The starting design is a 120-residue nanobody against a surface-adhesin protein E-like domain-containing protein from unclassified Rhodocyclales. Its CDR3 lies across the target's strands, while its framework leans on a neighbouring loop.

Target sequence: MRKAILMVLLTAMCSRAMADWVAIDDASYGRTYVNPGTISKSGELVKVWELIDLKQSREHEGKSFFSFTSEVEYDCVRKTFQVLNTAGLTEHMAKGEVIAGGAGPRQWRPVTGGTAAERSWRFVCGKK

Starting nanobody: QVQLVESGGGLVQPGGSLRLSCAASGFTFSDYTMSWVRQAPGEGFEWVSSISTSGTIDDGDSAKGRFTTSRDDAKNTLYLQMSNLQPEDTGVYYCATGLKFGDYYLQLSWGQGTQVTVSS

Computed backbone of the complex, before any changes:
Amino acid sequence: MRKAILMVLLTAMCSRAMADWVAIDDASYGRTYVNPGTISKSGELVKVWELIDLKQSREHEGKSFFSFTSEVEYDCVRKTFQVLNTAGLTEHMAKGEVIAGGAGPRQWRPVTGGTAAERSWRFVCGKK
Amino acid sequence: QVQLVESGGGLVQPGGSLRLSCAASGFTFSDYTMSWVRQAPGEGFEWVSSISTSGTIDDGDSAKGRFTTSRDDAKNTLYLQMSNLQPEDTGVYYCATGLKFGDYYLQLSWGQGTQVTVSS
Repeated sequence: MRKAILMVLLTAMCSRAMADWVAIDDASYGRTYVNPGTISKSGELVKVWELIDLKQSREHEGKSFFSFTSEVEYDCVRKTFQVLNTAGLTEHMAKGEVIAGGAGPRQWRPVTGGTAAERSWRFVCGKK
Repeated sequence: QVQLVESGGGLVQPGGSLRLSCAASGFTFSDYTMSWVRQAPGEGFEWVSSISTSGTIDDGDSAKGRFTTSRDDAKNTLYLQMSNLQPEDTGVYYCATGLKFGDYYLQLSWGQGTQVTVSS
């Protein structure tokens, strides 16, 4: 066993983003999380990885996915966002294999009140 | 196997029109949000428009007032009617499947794309 396995685990433990997901919304389709350790700021723009943990699985090409992640960029001043990347995963909470996804639409959209995007925007931009 | 095949691209002069089609197979087309996405030479991808399972259209800024997205679930076909085309509309146009969850969507599959070139 498994110096390679141990080294992988130790490397993961050294990351600032010990893969902690913080719940920000709970809707009929699933629960939305942000990963604070993935927050990357550049001026008024903030990137973060988000996760939706699905309450019901979806199928893609004969396989089921139970969660999906999104790399999201927020404009903290204009209150807009765009999705840079997505991935669908075969297990809950971003576990298992990636079976779907890719580059998301690079289109700035408004952050609408009462949405998961608004809750994430408030979280990553330090708004109330 | 999911297949998405775009067609209808070509060379047009500024101010011209094109109608793109995307023939879909290998999945239940009516269950999925469908999207048009484009990529200009040397640039990233830009979302053009999406149309939900109920027929609700959500247009990107580049599409508003010039492009009309539609779907024919009986024929498993997505359409993009483009008018008043300009050189900045030049690029490869892709058809994509997706699922929407709140404000986000997951792209599931992409086509090979069809080239649109607008030049005088």

Numbering is sequential along each chain, not by an antibody scheme. The binder's Leu99, Phe101, Tyr104 and Leu106 cover a largely hydrophobic patch around target Phe68. At the margins, binder Tyr32 hydrogen-bonds to the backbone of target Glu59, and binder Trp47 rests against the target loop carrying Pro105. All structures and binding outcomes here are computed, not measured.

## Mutant 1: Thr53Arg

Binder Thr53, in CDR2, has no lasting contact with the target. The mutant is predicted to bind about as strongly as the starting design, which remains the template for further changes. Arginine finds no partner either, probably explaining the indifference.

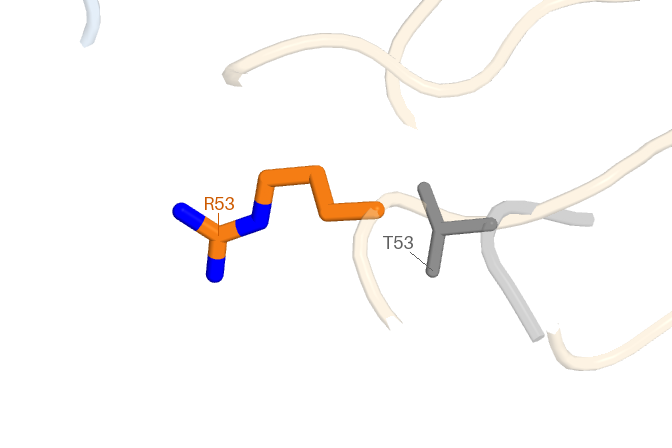
Thr53Arg, with the old side chain gray and the new one orange; target residues, blue in other close-ups, are too distant to be drawn. The close-ups each come from a single predicted structure, whose polar contacts are dashed; the discussion ignores those that don't recur across predictions.

## Mutant 2: Asp103Trp

In CDR3, Asp103 hydrogen-bonds to target Thr115 and touches Ala117. Taken alone, the tryptophan mutant is expected to bind less tightly than the template. The indole reaches target Glu50, Val72 and Phe81, while binder Tyr104 loses its bond to target Tyr74, suggesting that the rings compete for one pocket.

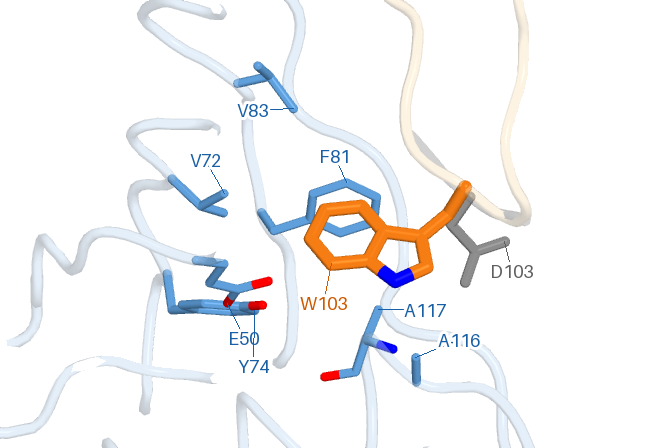
Asp103Trp beside target Glu50, Val72, Phe81 and Ala117.

## Mutant 3: Tyr104Phe

Binder Tyr104 hydrogen-bonds to target Glu50 and Tyr74 and lies against Phe68 and Val72. With its hydroxyl removed, predicted binding goes up, and this becomes the template. The ring gives up both bonds but adds target Phe81 and Val83, while framework Val37, Phe45 and Trp110 close on target Pro105. The extra nonpolar packing seems to outweigh the loss.

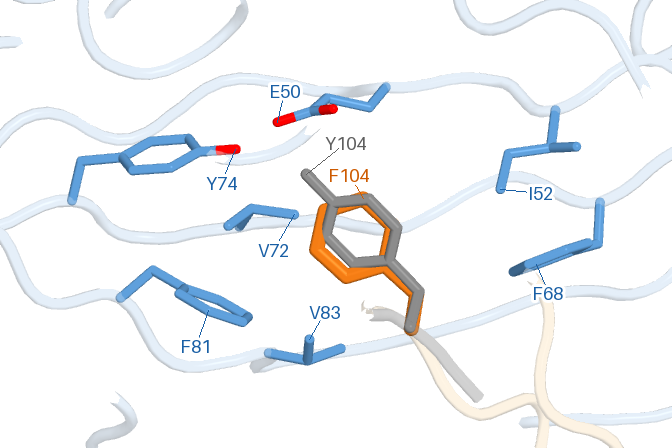
Tyr104Phe among target Glu50, Tyr74, Phe81 and Val83.

## Mutant 4: Leu106Phe

Leu106, in CDR3, touches target Phe65, Phe68, Ala87 and Gly88. Modelled recognition is far poorer in the mutant than in the template. Phenylalanine sits on target Phe68 and Thr86, binder Phe104 loses some packing, and the backbone bond between binder Gln107 and target Gly101 breaks. In this setting, the larger ring may unsettle the loop.

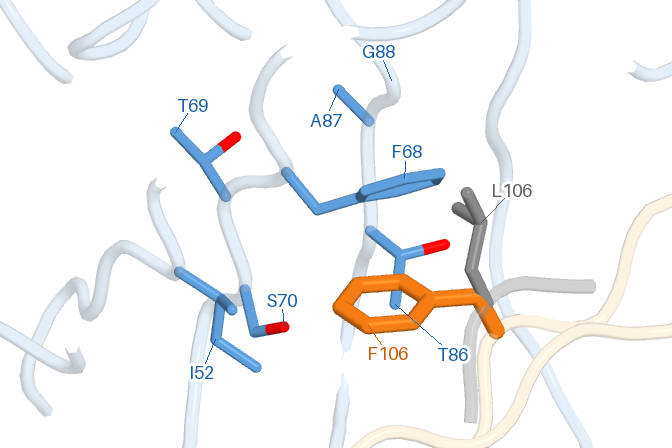
Leu106Phe near target Phe68, Thr86, Ala87 and Gly88.

## Mutant 5: Leu99Phe

Early in CDR3, Leu99 rests on target Arg58 and Phe65. The change is a predicted loss for binding. Phenylalanine keeps both partners, but binder Asp103 lets go of target Ala117, so the cost may arise further along the loop.

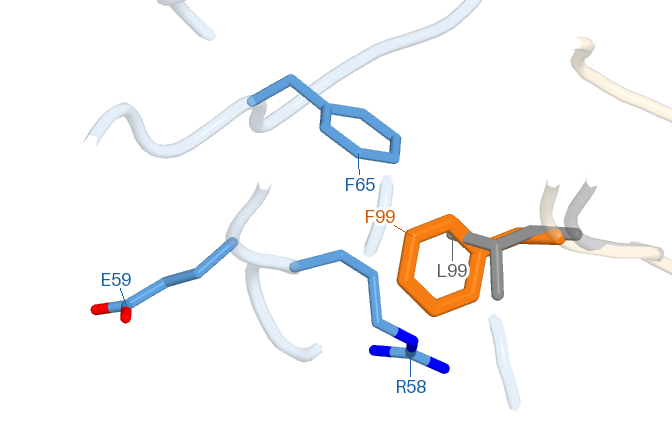
Leu99Phe beside target Arg58, Glu59 and Phe65.

## Mutant 6: Asp58Gln/Leu106Tyr

Asp58, in CDR2, forms a salt bridge with target Arg109, and binder Leu106 sits on the patch around target Phe68. Changing both sharply reduces computed binding. No reliable pose emerges; the lost charge and the bulkier, more polar ring are both plausible causes.

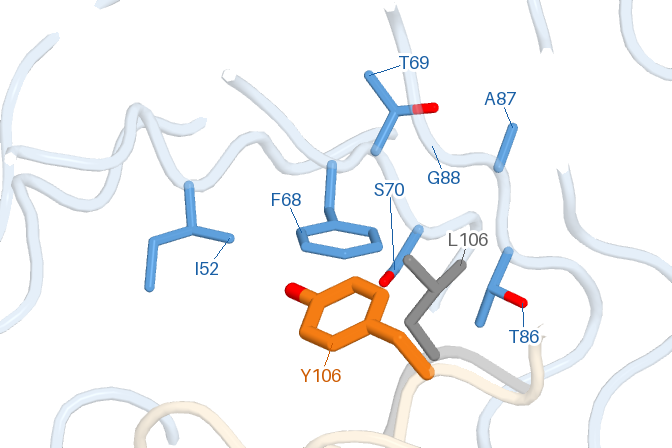
Leu106Tyr with target Ile52, Phe68 and Thr86.

## Mutant 7: Gly102Arg/Phe104Trp/Tyr105His

Within CDR3, Gly102 grazes target Tyr29, Phe104 fills the pocket at target Val72, Phe81 and Val83, and Tyr105 brushes target Phe68 and Thr86. The mutant is predicted to bind far less strongly than the template. Its placement is uncertain, though added bulk at 102 and 104 could crowd the loop.

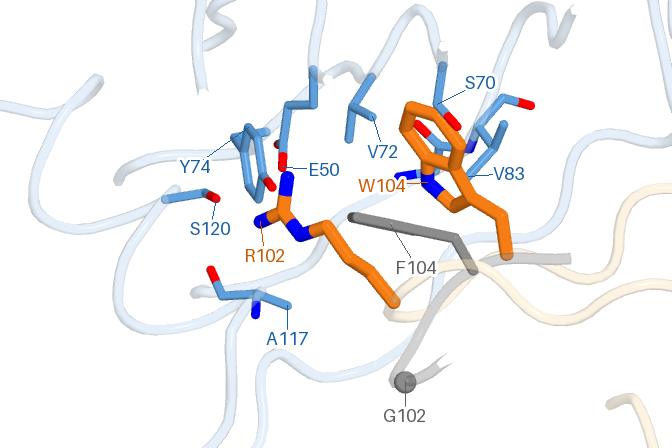
Phe104Trp and Gly102Arg laid onto the template's pose, with target Glu50, Val72, Tyr74 and Val83.

## Mutant 8: Tyr32Phe/Phe101Val/Leu106Ile

Tyr32, in CDR1, bonds to the backbone of target Glu59. Binder Phe101 contacts target Tyr29, Leu54 and Arg58, and shares target Phe68 with binder Leu106. Together, the changes are expected to loosen binding greatly. The model cannot place this mutant with confidence. Although all three replacements are hydrophobic, losing a hydroxyl and a ring while adding beta branches may spoil the fit.

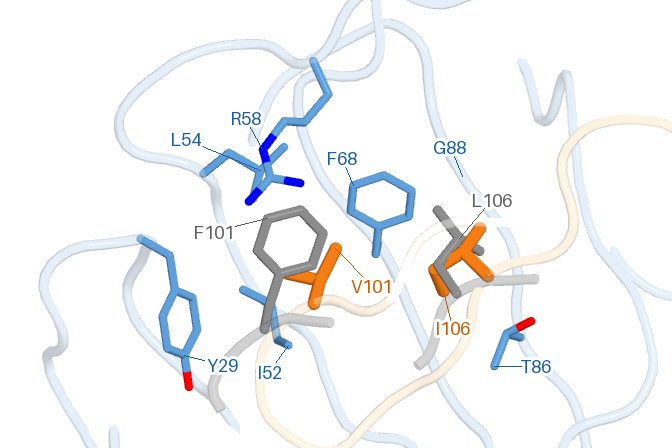
Phe101Val and Leu106Ile with target Tyr29, Leu54, Arg58 and Phe68.

## Mutant 9: Phe101Ile/Asp103Gly/Phe104Ser

The binder's rings at 101 and 104 both touch target Phe68, while its Asp103 contacts target Thr115 and Ala117. With all three replaced, predicted binding is far down. Isoleucine loses target Leu54 and Arg58, glycine makes little contact, and serine bonds to target Ser70 but abandons most of the pocket. Framework contacts with target Pro105 also thin out. Reduced hydrophobic burial is the likely cost.

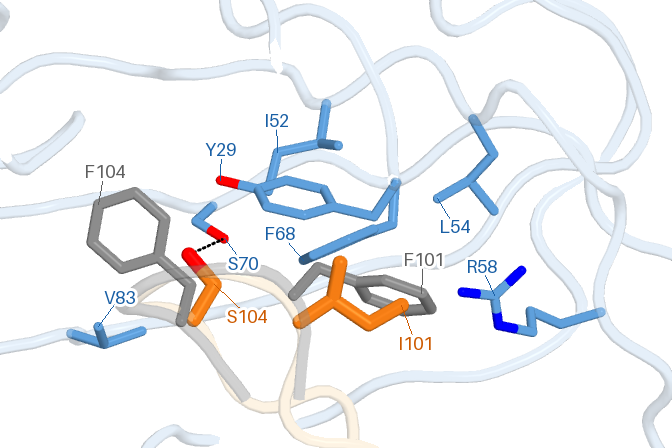
Phe101Ile and Phe104Ser with target Tyr29, Ile52, Phe68 and Ser70.

## Mutant 10: Thr53Arg/Leu106Phe

Binder Thr53 has no steady partner, whereas Leu106 lies on target Phe65, Phe68, Ala87 and Gly88. Computed recognition is poorer than in the template. Arginine remains unengaged, and phenylalanine spreads toward target Ala100 and Gly101. Binder Asp103 and Phe104 both shed contacts, so the broader footprint may come at their expense.

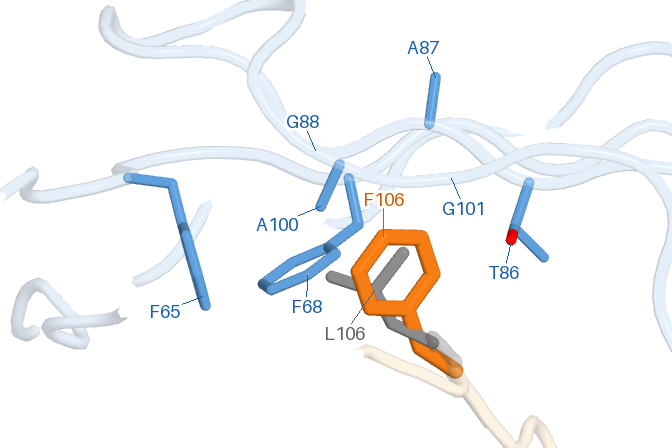
Leu106Phe with target Phe68, Thr86, Ala100 and Gly101.

## Mutant 11: Leu99Phe/Asp103Glu

Binder Leu99 touches target Arg58 and Phe65, and binder Asp103 bonds to the backbone of target Ala117. The pair is a loss for modelled binding. Phenylalanine finds nothing new, while glutamate bonds to target Thr115 and leaves Ala117, perhaps an unfavorable exchange here.

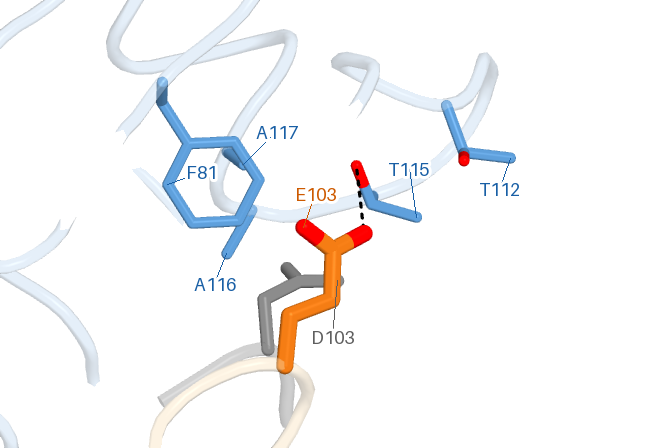
Asp103Glu near target Thr115, Ala116 and Ala117.

## Mutant 12: Ser109Asn

Ser109, at the end of CDR3, hydrogen-bonds to target Glu61. Asparagine reduces predicted binding relative to the template. That bond survives, but the backbone link from binder Gln107 to target Gly101 goes, possibly because the longer side chain shifts the loop.

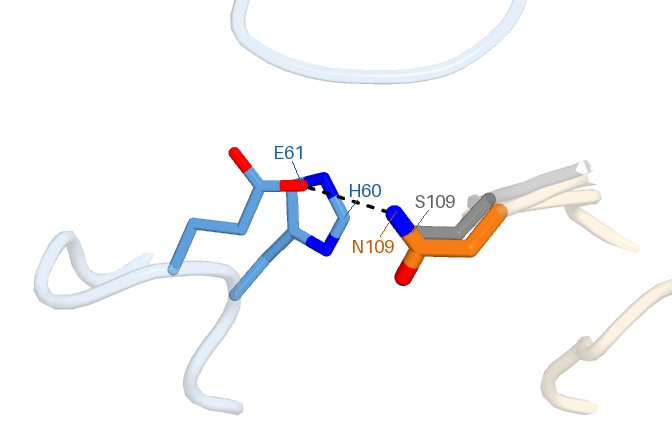
Ser109Asn beside target His60 and Glu61.

## Mutant 13: Leu99Phe/Asp103Glu/Leu106Phe

The two binder leucines share target Phe65, and binder Asp103 lies against target Thr115 and Ala117. The mutant is predicted to bind more strongly than the template, and all three changes are carried forward.

Phe99 now touches target Arg58 and Phe68, Phe106 covers target Ile52, Phe68 and Thr86, and Glu103 makes a backbone hydrogen bond with target Arg109. Binder Tyr32 also gains a bond to target His60. Leu99Phe, Leu106Phe and Leu99Phe/Asp103Glu each fare worse separately, which suggests that the loop settles into an arrangement that depends on the combination.

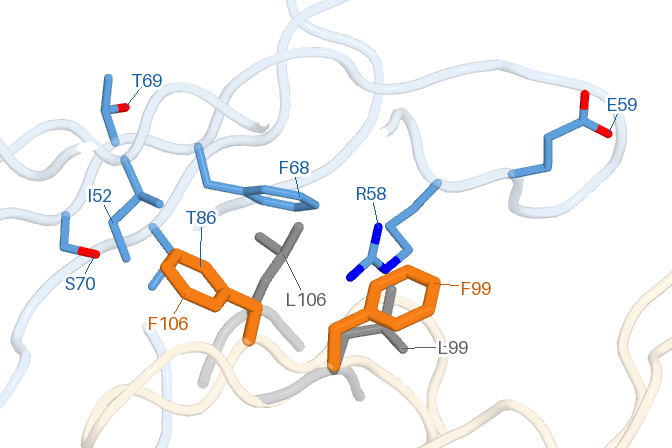
Leu106Phe and Leu99Phe with target Ile52, Arg58, Phe68 and Thr86.

## Mutant 14: Ser109Asn

In the new template, binder Ser109 bonds to both target His60 and Glu61. Taken alone, asparagine is expected to loosen binding. It retains only the His60 bond. In both backgrounds, then, the short hydroxyl seems to fit this polar edge better than an amide.

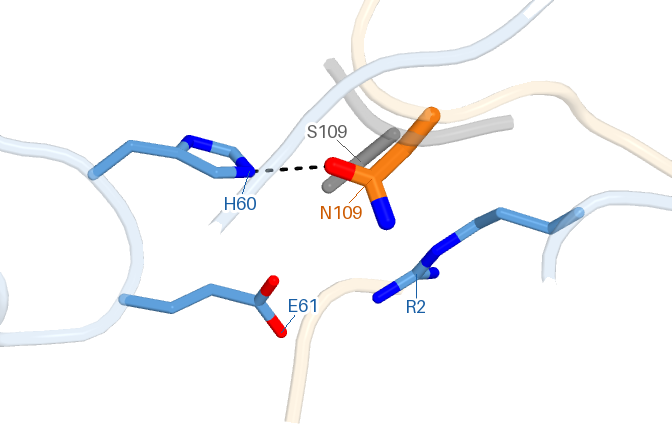
Ser109Asn with target Arg2, His60 and Glu61.

## Mutant 15: Phe99Asp/Gly102Leu

Binder Phe99 lies on target Arg58 and Phe68, while binder Gly102 just reaches target Tyr29. With both changed, computed binding falls steeply, and no dependable pose remains. A carboxylate may be costly to bury here, or the loop may need glycine's small size and flexibility.

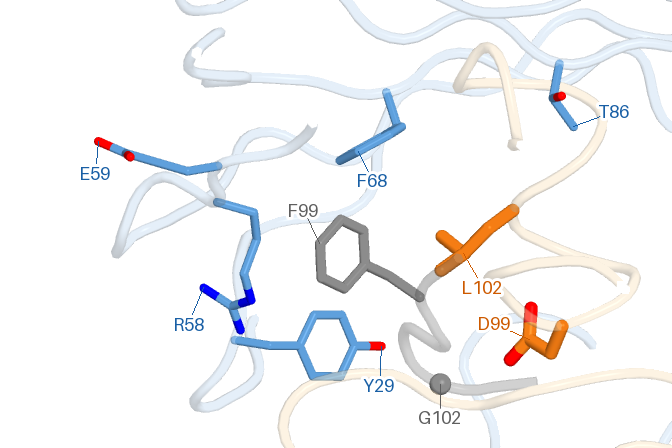
Phe99Asp and Gly102Leu laid onto the template's pose, with target Tyr29, Arg58 and Phe68.

## Mutant 16: Tyr32Val

Binder Tyr32 bonds to the target's Glu59 backbone and to His60, against which it also rests. Predicted recognition is far poorer with valine. It scarcely reaches His60, and binder Ser109 loses its bond there too. Tyrosine's reach and hydrogen bonding apparently secure this edge.

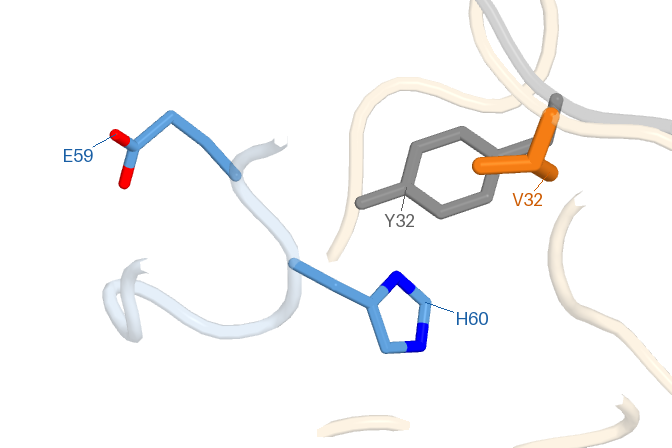
Tyr32Val beside target Glu59 and His60.

## Mutant 17: Phe104Tyr/Gln107Leu

Binder Phe104 sits among target Ile52, Val72, Phe81 and Val83, and binder Gln107 touches target Pro105. The pair is a predicted gain for binding and is kept. Tyrosine recovers the bonds to target Glu50 and Tyr74 while retaining Ile52, Phe81 and Val83, and leucine offers Pro105 a nonpolar partner. The remodelled loop may now accommodate both hydroxyl and ring, but neither change is isolated here, so the credit cannot be assigned.

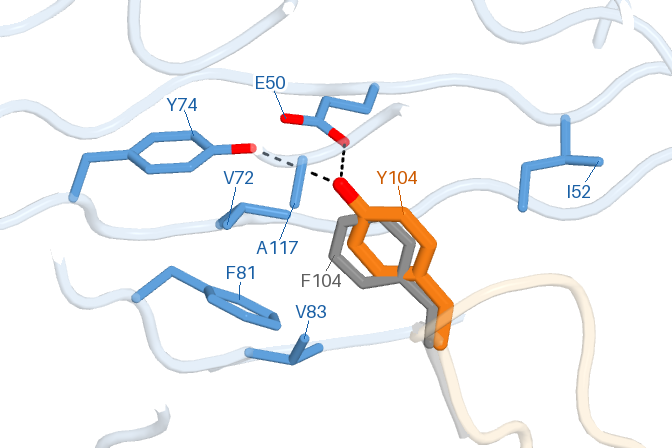
Phe104Tyr among target Glu50, Ile52, Tyr74 and Phe81.

## The final design

Mutant 17 is the best overall, with predicted binding far better than the start and a confidently modelled interface. Its net changes are Leu99Phe/Asp103Glu/Leu106Phe/Gln107Leu.

Final nanobody: QVQLVESGGGLVQPGGSLRLSCAASGFTFSDYTMSWVRQAPGEGFEWVSSISTSGTIDDGDSAKGRFTTSRDDAKNTLYLQMSNLQPEDTGVYYCATGFKFGEYYFLLSWGQGTQVTVSS

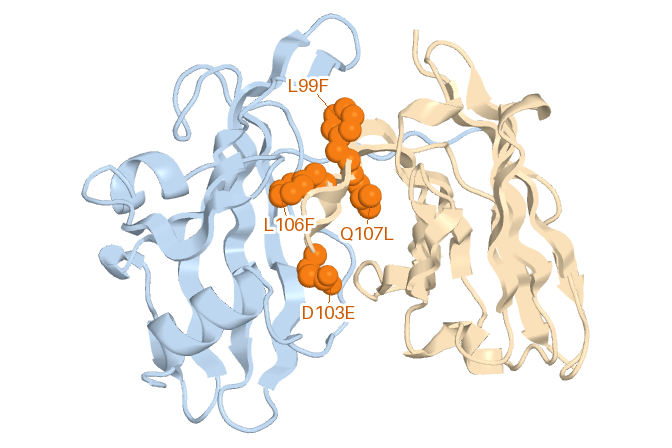
The final complex, with the target pale blue, the binder pale orange and side chains that differ from the start as orange spheres.

The predictions favor an aromatic CDR3 over the target's hydrophobic strands: Phe101 by target Tyr29 and Leu54, and phenylalanine or tyrosine at 104, depending on the surrounding sequence, against target Phe81 and Val83. Phenylalanines at binder 99 and 106 help only when combined with each other and Glu103; in the other settings tried, leucine does better.

At the edges, they favor binder Tyr32 and a small Ser109 bonding to the target's Glu59 to Glu61 stretch, and nonpolar framework residues with Leu107 around target Pro105. They disfavor valine at binder 32, tryptophan at 103 and asparagine at 109, along with combinations that strip the rings from 101 and 104, put a charge at 99 or enlarge Gly102.